The target is a YtzH-like family protein from Bacillaceae.

Target sequence: MSLTHNNQVQLLEDILNNHLEDCCGTVSECQQLERLVQSLLGNQAIPEQMQPLLENIYAYCQEGCQSNDLNNHIHSNQEQLSQWVGEIDTYSALL

Starting binder sequence: QKNSLKEEVKLLFLFVIFKFFRVERRMRKQGGGNPTPEAKIEIAAKFIQYLSKKIENPNDEEDMEKILSELFKLYKKLRDIRKKLKQ

Folding the sequences together gives this model.
Amino acid sequence: MSLTHNNQVQLLEDILNNHLEDCCGTVSECQQLERLVQSLLGNQAIPEQMQPLLENIYAYCQEGCQSNDLNNHIHSNQEQLSQWVGEIDTYSALL
Amino acid sequence: QKNSLKEEVKLLFLFVIFKFFRVERRMRKQGGGNPTPEAKIEIAAKFIQYLSKKIENPNDEEDMEKILSELFKLYKKLRDIRKKLKQ
């Protein structure tokens, strides 16, 4: 049918890991990441525990989309990216 | 809905493209010399071109679901290639 929300969460985690490991990205990537997160925020199958996490990631994506220096934006958020990936891992383990 | 599925295909296709370039960049930094990842990247590049053409030619719903499945499989393969390059 379509991507399951579990597949979408796996994709989100990998993209954040790419940002964390490579410290680089493109505005186009951030725009598509924002759309992915927005889809997850609107999905009732996602546990309420993930809502604050997804909202924070959504804000990160929006800031990245408006950034003049996306690589610096990613670099400045490395601690947050690491924390968010860990939280996603916790969610994935509960599934 | 066909529009929702086509939008998902386009979204995932872009992430496949983004991942492909990240893997290619990582491979260039290592200086090559490992033919197995290079061969897999070449196969991935050709399959990306194939899927791009199928996405441009709108077909029935069955084709889009098949394309979506293939894109996700390709994304996972690129992720696995990248993991090996971290060594």

All structures and outcomes here are computed rather than measured, so real binding may differ.

## Candidate 1

Q: What does K19M, in the binder's first helix, do to the starting design, our initial reference?

A: Predicted affinity decreases. Lysine forms a salt bridge with target D14 and a hydrogen bond with target N18, whereas methionine only grazes N18. Binder R79 picks up a bridge to D14 and binder R82 meets N18, apparently without making up the loss.

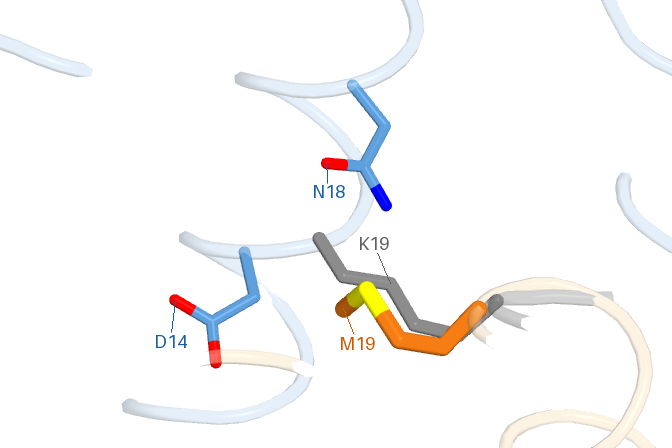
K19M beside target D14 and N18, with the old side chain gray, the new one orange and target residues blue. Here and below, any dashes link polar atoms that lie close in one sampled model; the text counts only contacts that most of the models share.

## Candidate 2

Q: How does R79Y, in the binder's third helix, fare?

A: It comes out behind in the prediction. Either side chain rests against target D14, but tyrosine lacks the positive charge that probably suits this acidic neighbor. Binder F18 also loses touch with target S28.

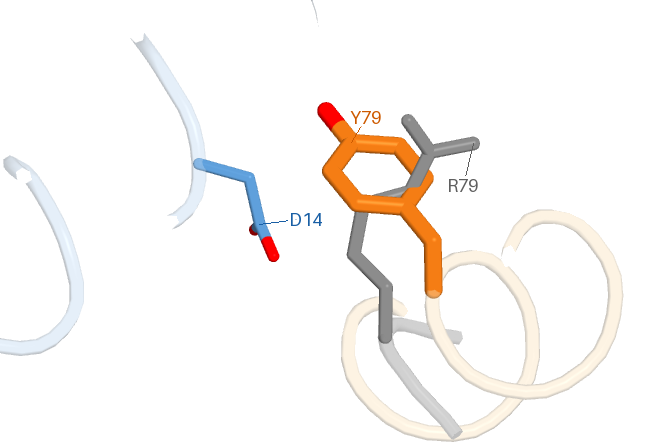
R79Y beside target D14.

## Candidate 3

Q: What about pairing E8M in the first helix with L68P in the third?

A: The calculation strongly disfavors the pair and cannot place the binder reliably. In the reference, both positions touch target S2, E8 hydrogen-bonds to the backbone of target L3, and L68 lies against L3. Methionine's side chain cannot replace that bond, and proline tends to break helices, so either could be responsible.

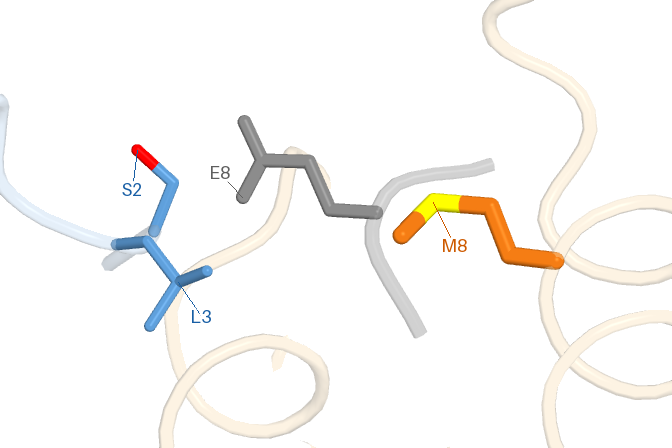
E8M laid onto the reference pose, near target S2 and L3.

## Candidate 4

Q: Suppose we combine E7M in the first helix with F72Y in the third?

A: This is a far poorer predicted binder, with no dependable pose. Binder E7 originally just brushes target R35, while F72 nestles against target L3 and N7. The added hydroxyl may fit badly there, though the substitutions are not tested separately.

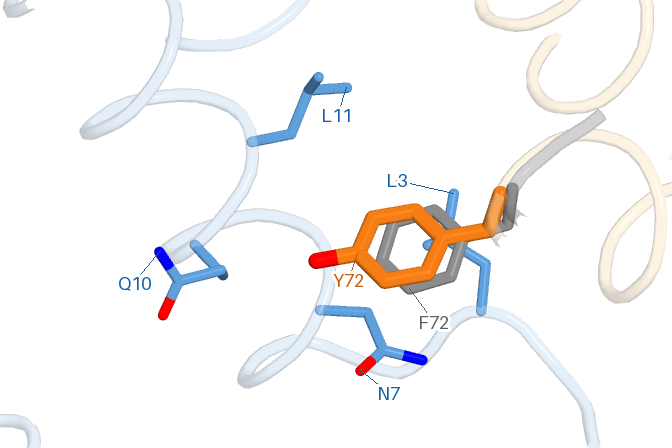
F72Y among target L3, N7, Q10 and L11.

## Candidate 5

Q: And L12I in the first helix together with F72N?

A: Predicted affinity falls sharply, and the binding arrangement becomes uncertain. In the reference, binder L12 meets target L3 and L11, and F72 also covers L3. Altered branching at 12, a small polar group at 72, or both may spoil this hydrophobic fit.

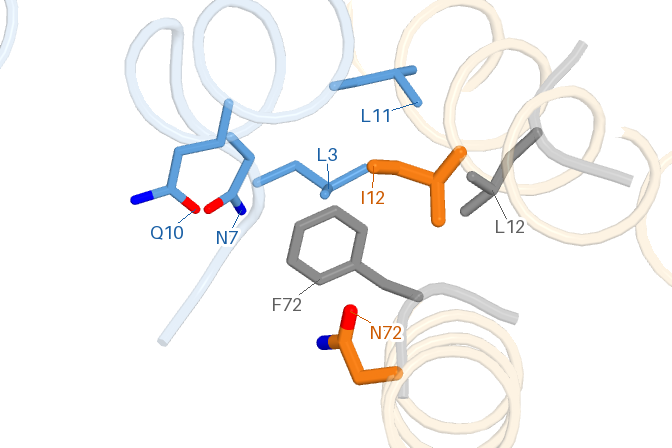
L12I and F72N with target L3, N7, Q10 and L11.

## Candidate 6

Q: What follows from R82Y, late in the third helix?

A: It is predicted to be harmless but no improvement, so the reference stays. Salt bridges to target E21 and D22 give way to a hydrogen bond with D22, suggesting that this position can manage without a charge.

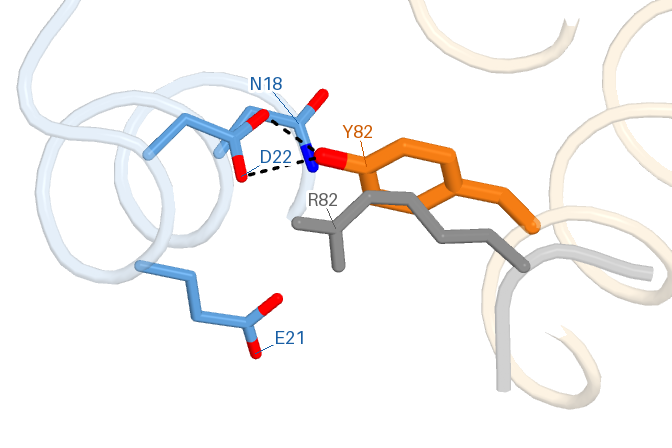
R82Y near target N18, E21 and D22.

## Candidate 7

Q: How do E7R and F18Y, both in the first helix, compare with the reference?

A: They come out far behind in the prediction, leaving no trustworthy pose. Binder F18 ordinarily lies across target S28, E29 and Q32, where a hydroxyl might crowd the fit. Reversing the charge at binder position 7, near target R35, could also contribute.

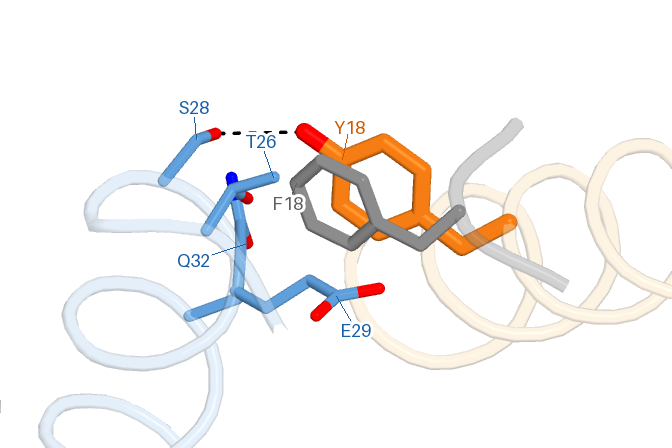
F18Y with target T26, S28, E29 and Q32.

## Candidate 8

Q: What happens when L68F puts an aromatic ring in the third helix?

A: The calculation disfavors it. Leucine touches target S2 and L3; phenylalanine keeps only L3, and binder F72 loses its own contact with L3. The larger ring plausibly disturbs the packing nearby.

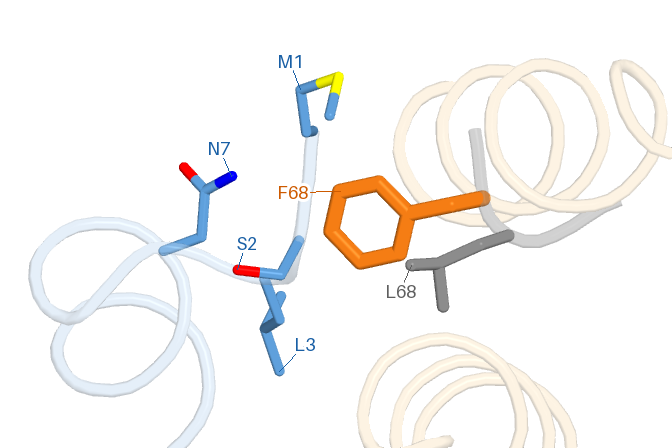
L68F near target M1, S2, L3 and N7.

## Candidate 9

Q: What of F18A in the first helix, with K86A in the binder's tail?

A: The result is a poorer predicted binder. Alanine 18 keeps target E29 but loses S28 and Q32, and binder F15 parts from target L33. Position 86 has no lasting target contact either way, so the missing ring is a plausible but unproven cause.

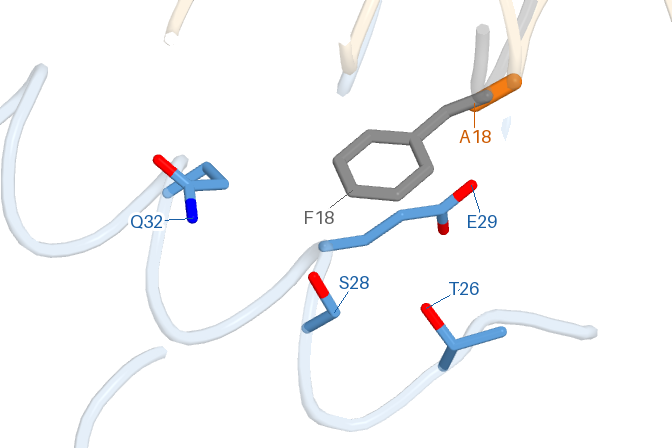
F18A with target T26, S28, E29 and Q32.

## Candidate 10

Q: Does R25P, in the first helix, make a difference?

A: It is predicted to be very harmful, and the binder's placement becomes unreliable. Arginine only skims target C24, so distortion of the helix by proline is a likelier explanation than the lost contact.

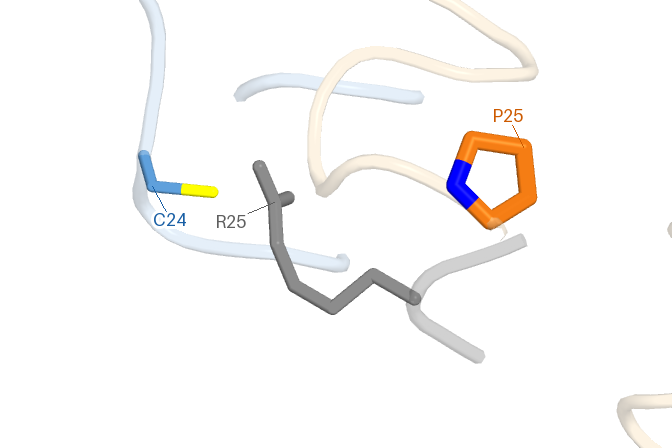
R25P laid onto the reference pose, beside target C24.

## Candidate 11

Q: Where does P35E, in the second helix, leave us?

A: Predicted affinity increases, and this candidate becomes the reference. Neither proline nor glutamate holds a steady contact with the target, so the contacts do not explain the gain.

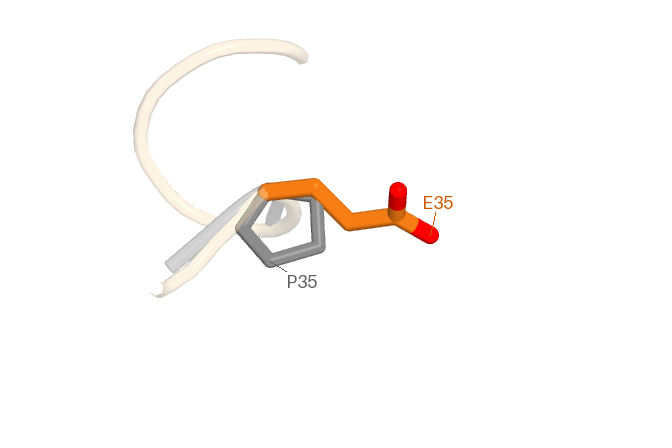
P35E, with no target residue close enough to draw.

## Candidate 12

Q: With P35E carried forward, what do N3Q and R22Q do in the first helix?

A: Predicted affinity drops steeply. Binder R22 forms salt bridges with target D22 and E29, hydrogen-bonds to the C24 backbone and leans on N18. Glutamine there scarcely reaches N18 and E29. Binder position 3 has no regular target contact, which points toward R22Q without isolating it.

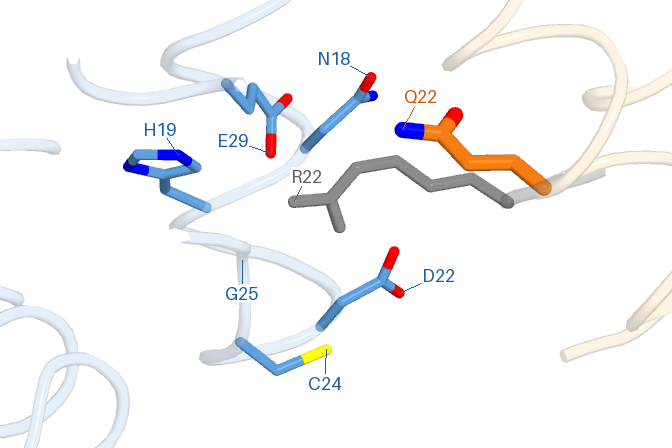
R22Q among target N18, D22, C24 and E29.

## Candidate 13

Q: How does the first helix take V16T?

A: This candidate is strongly disfavored by the calculation. Neither residue steadily engages the target, and binder K86 even gains a salt bridge to target E21, so the contacts offer no explanation. Perhaps the polar hydroxyl unsettles the binder's own fold.

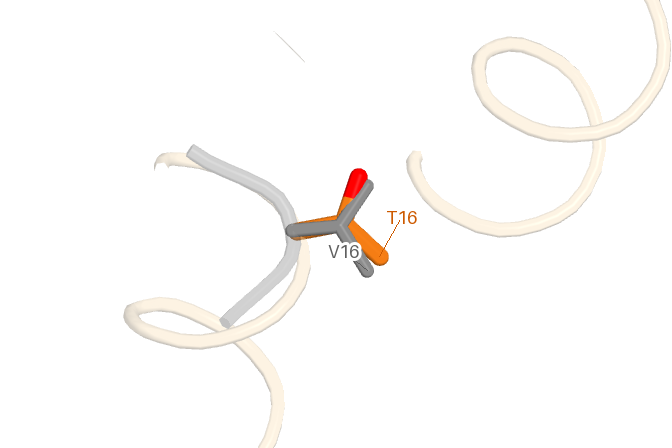
V16T, with no target residue near enough to show.

## Candidate 14

Q: What if R22K exchanges one positive side chain for another?

A: It is a much poorer predicted binder, without a reliable pose. Charge alone seems insufficient: arginine's broad guanidinium group can link target D22, E29 and the C24 backbone at once, which lysine's amine probably cannot.

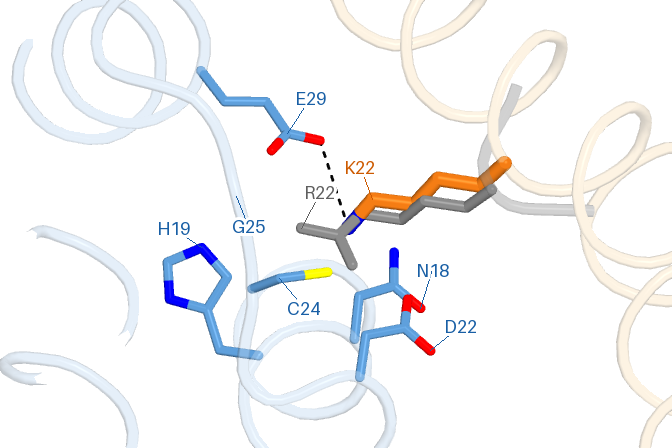
R22K among target N18, D22, C24 and E29.

## Candidate 15

Q: One helical turn further along, what does R26M do?

A: Predicted affinity decreases. The salt bridge to target D22 disappears, and methionine finds no steady partner, which suggests that positive charge is useful here. Binder L12 also loses contact with target L3.

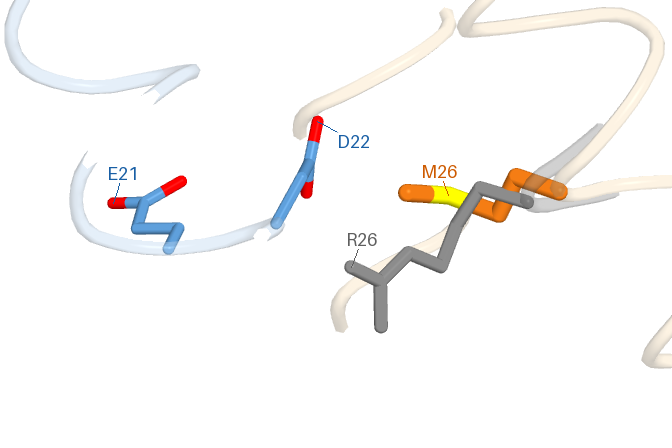
R26M near target E21 and D22.

## Candidate 16

Q: How do R22H in the first helix and R79K in the third fare together?

A: They come out far behind in the prediction. Histidine touches and hydrogen-bonds to target D22 but loses arginine's salt bridges and its contacts with target N18 and C24. Lysine 79 still rests against target D14, so the visible losses are at binder position 22.

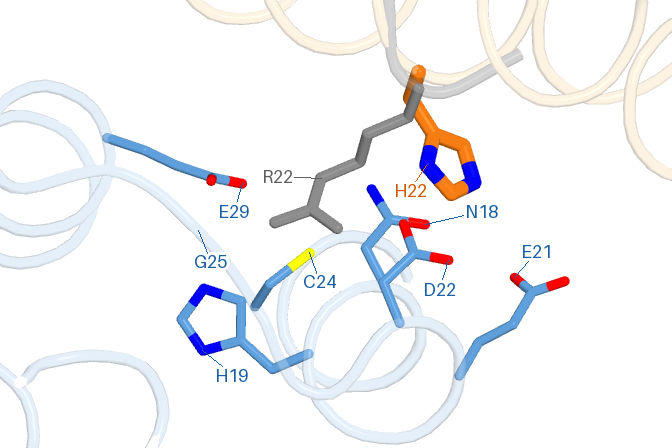
R22H with target N18, E21, D22, C24 and E29.

## Candidate 17

Q: And R22H by itself?

A: It is predicted to be very harmful even without R79K. Only a hydrogen bond to target D22 remains. Shorter and mostly neutral, histidine appears unable to span the acidic patch as arginine does.

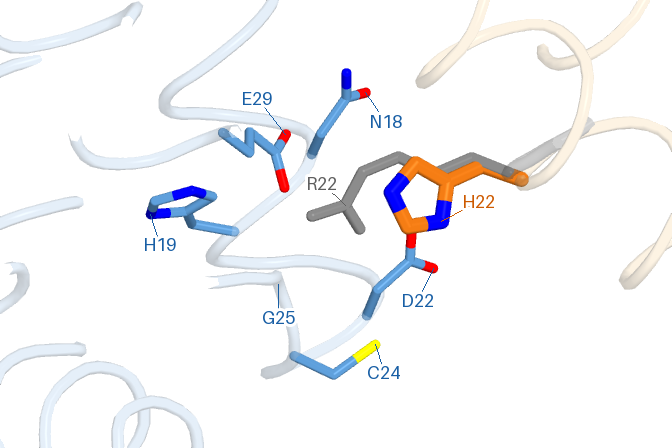
R22H among target N18, D22, C24 and E29.

## Candidate 18

Q: What comes of E8D in the first helix plus Q87N at the binder's C terminus?

A: The pair is favored by the calculation and joins P35E in the reference. Aspartate keeps the hydrogen bond to the backbone of target L3 and now lies against L3 instead of S2, while binder L12 loses its L3 contact. Asparagine 87 lightly brushes target E21. The shorter acid may fit better, but neither substitution can be credited alone.

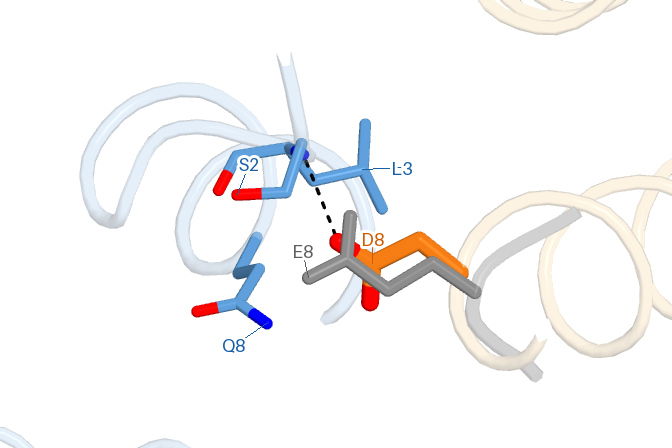
E8D near target S2, L3 and Q8.

## Candidate 19

Q: What does S69L, in the third helix, do to this reference?

A: Predicted affinity is essentially unchanged, and the substitution is not kept. Neither serine nor leucine makes a persistent contact with the target, consistent with a neutral result.

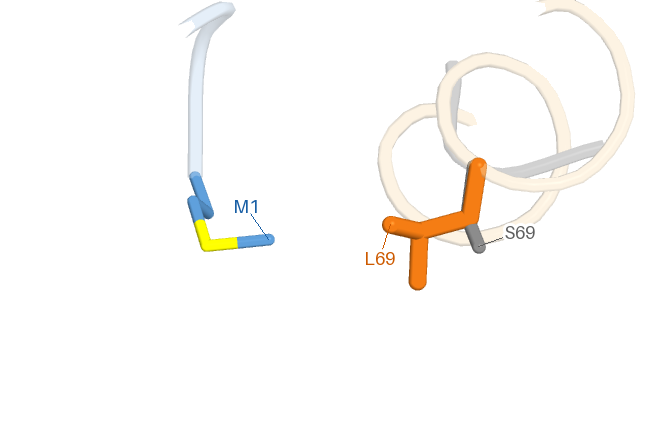
S69L near target M1.

## The resulting design

The best design is candidate 18, which carries E8D, P35E and Q87N. It is a far better predicted binder than the start, with a confidently modelled interface.

Final sequence: QKNSLKEDVKLLFLFVIFKFFRVERRMRKQGGGNETPEAKIEIAAKFIQYLSKKIENPNDEEDMEKILSELFKLYKKLRDIRKKLKN

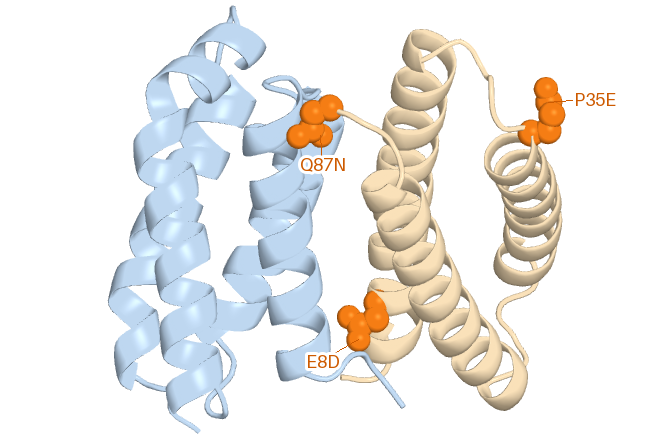
The final complex, with the target pale blue, the binder pale orange and side chains that differ from the start as orange spheres.

## What this target wants

The predictions favor positive side chains facing the target's acidic residues. The clearest case is arginine at binder position 22, linking target D22, E29 and the C24 backbone. Binder K19 and R79 near target D14, and binder R26 near target D22, are also preferred to the neutral replacements tried, while position 82 accepts tyrosine.

Alongside these charges, the favored design uses closely fitted hydrophobic groups: binder F18 across target S28, E29 and Q32, and binder L68 and F72 near the target's N terminus, where an acid at binder position 8 hydrogen-bonds to the L3 backbone. Binder F15 sits among target L11, I15, Q32, L33 and L36, with binder L11, L12, L14 and Y75 extending the interface, although none of these five is tested on its own.

The predictions argue against replacing binder R22, enlarging L68, making V16 polar or putting proline within the interface helices. Combinations that alter binder F18 or F72 also fare poorly. Positions without steady target contacts still deserve attention, since substitutions at 16 and 35 move predicted affinity in opposite directions.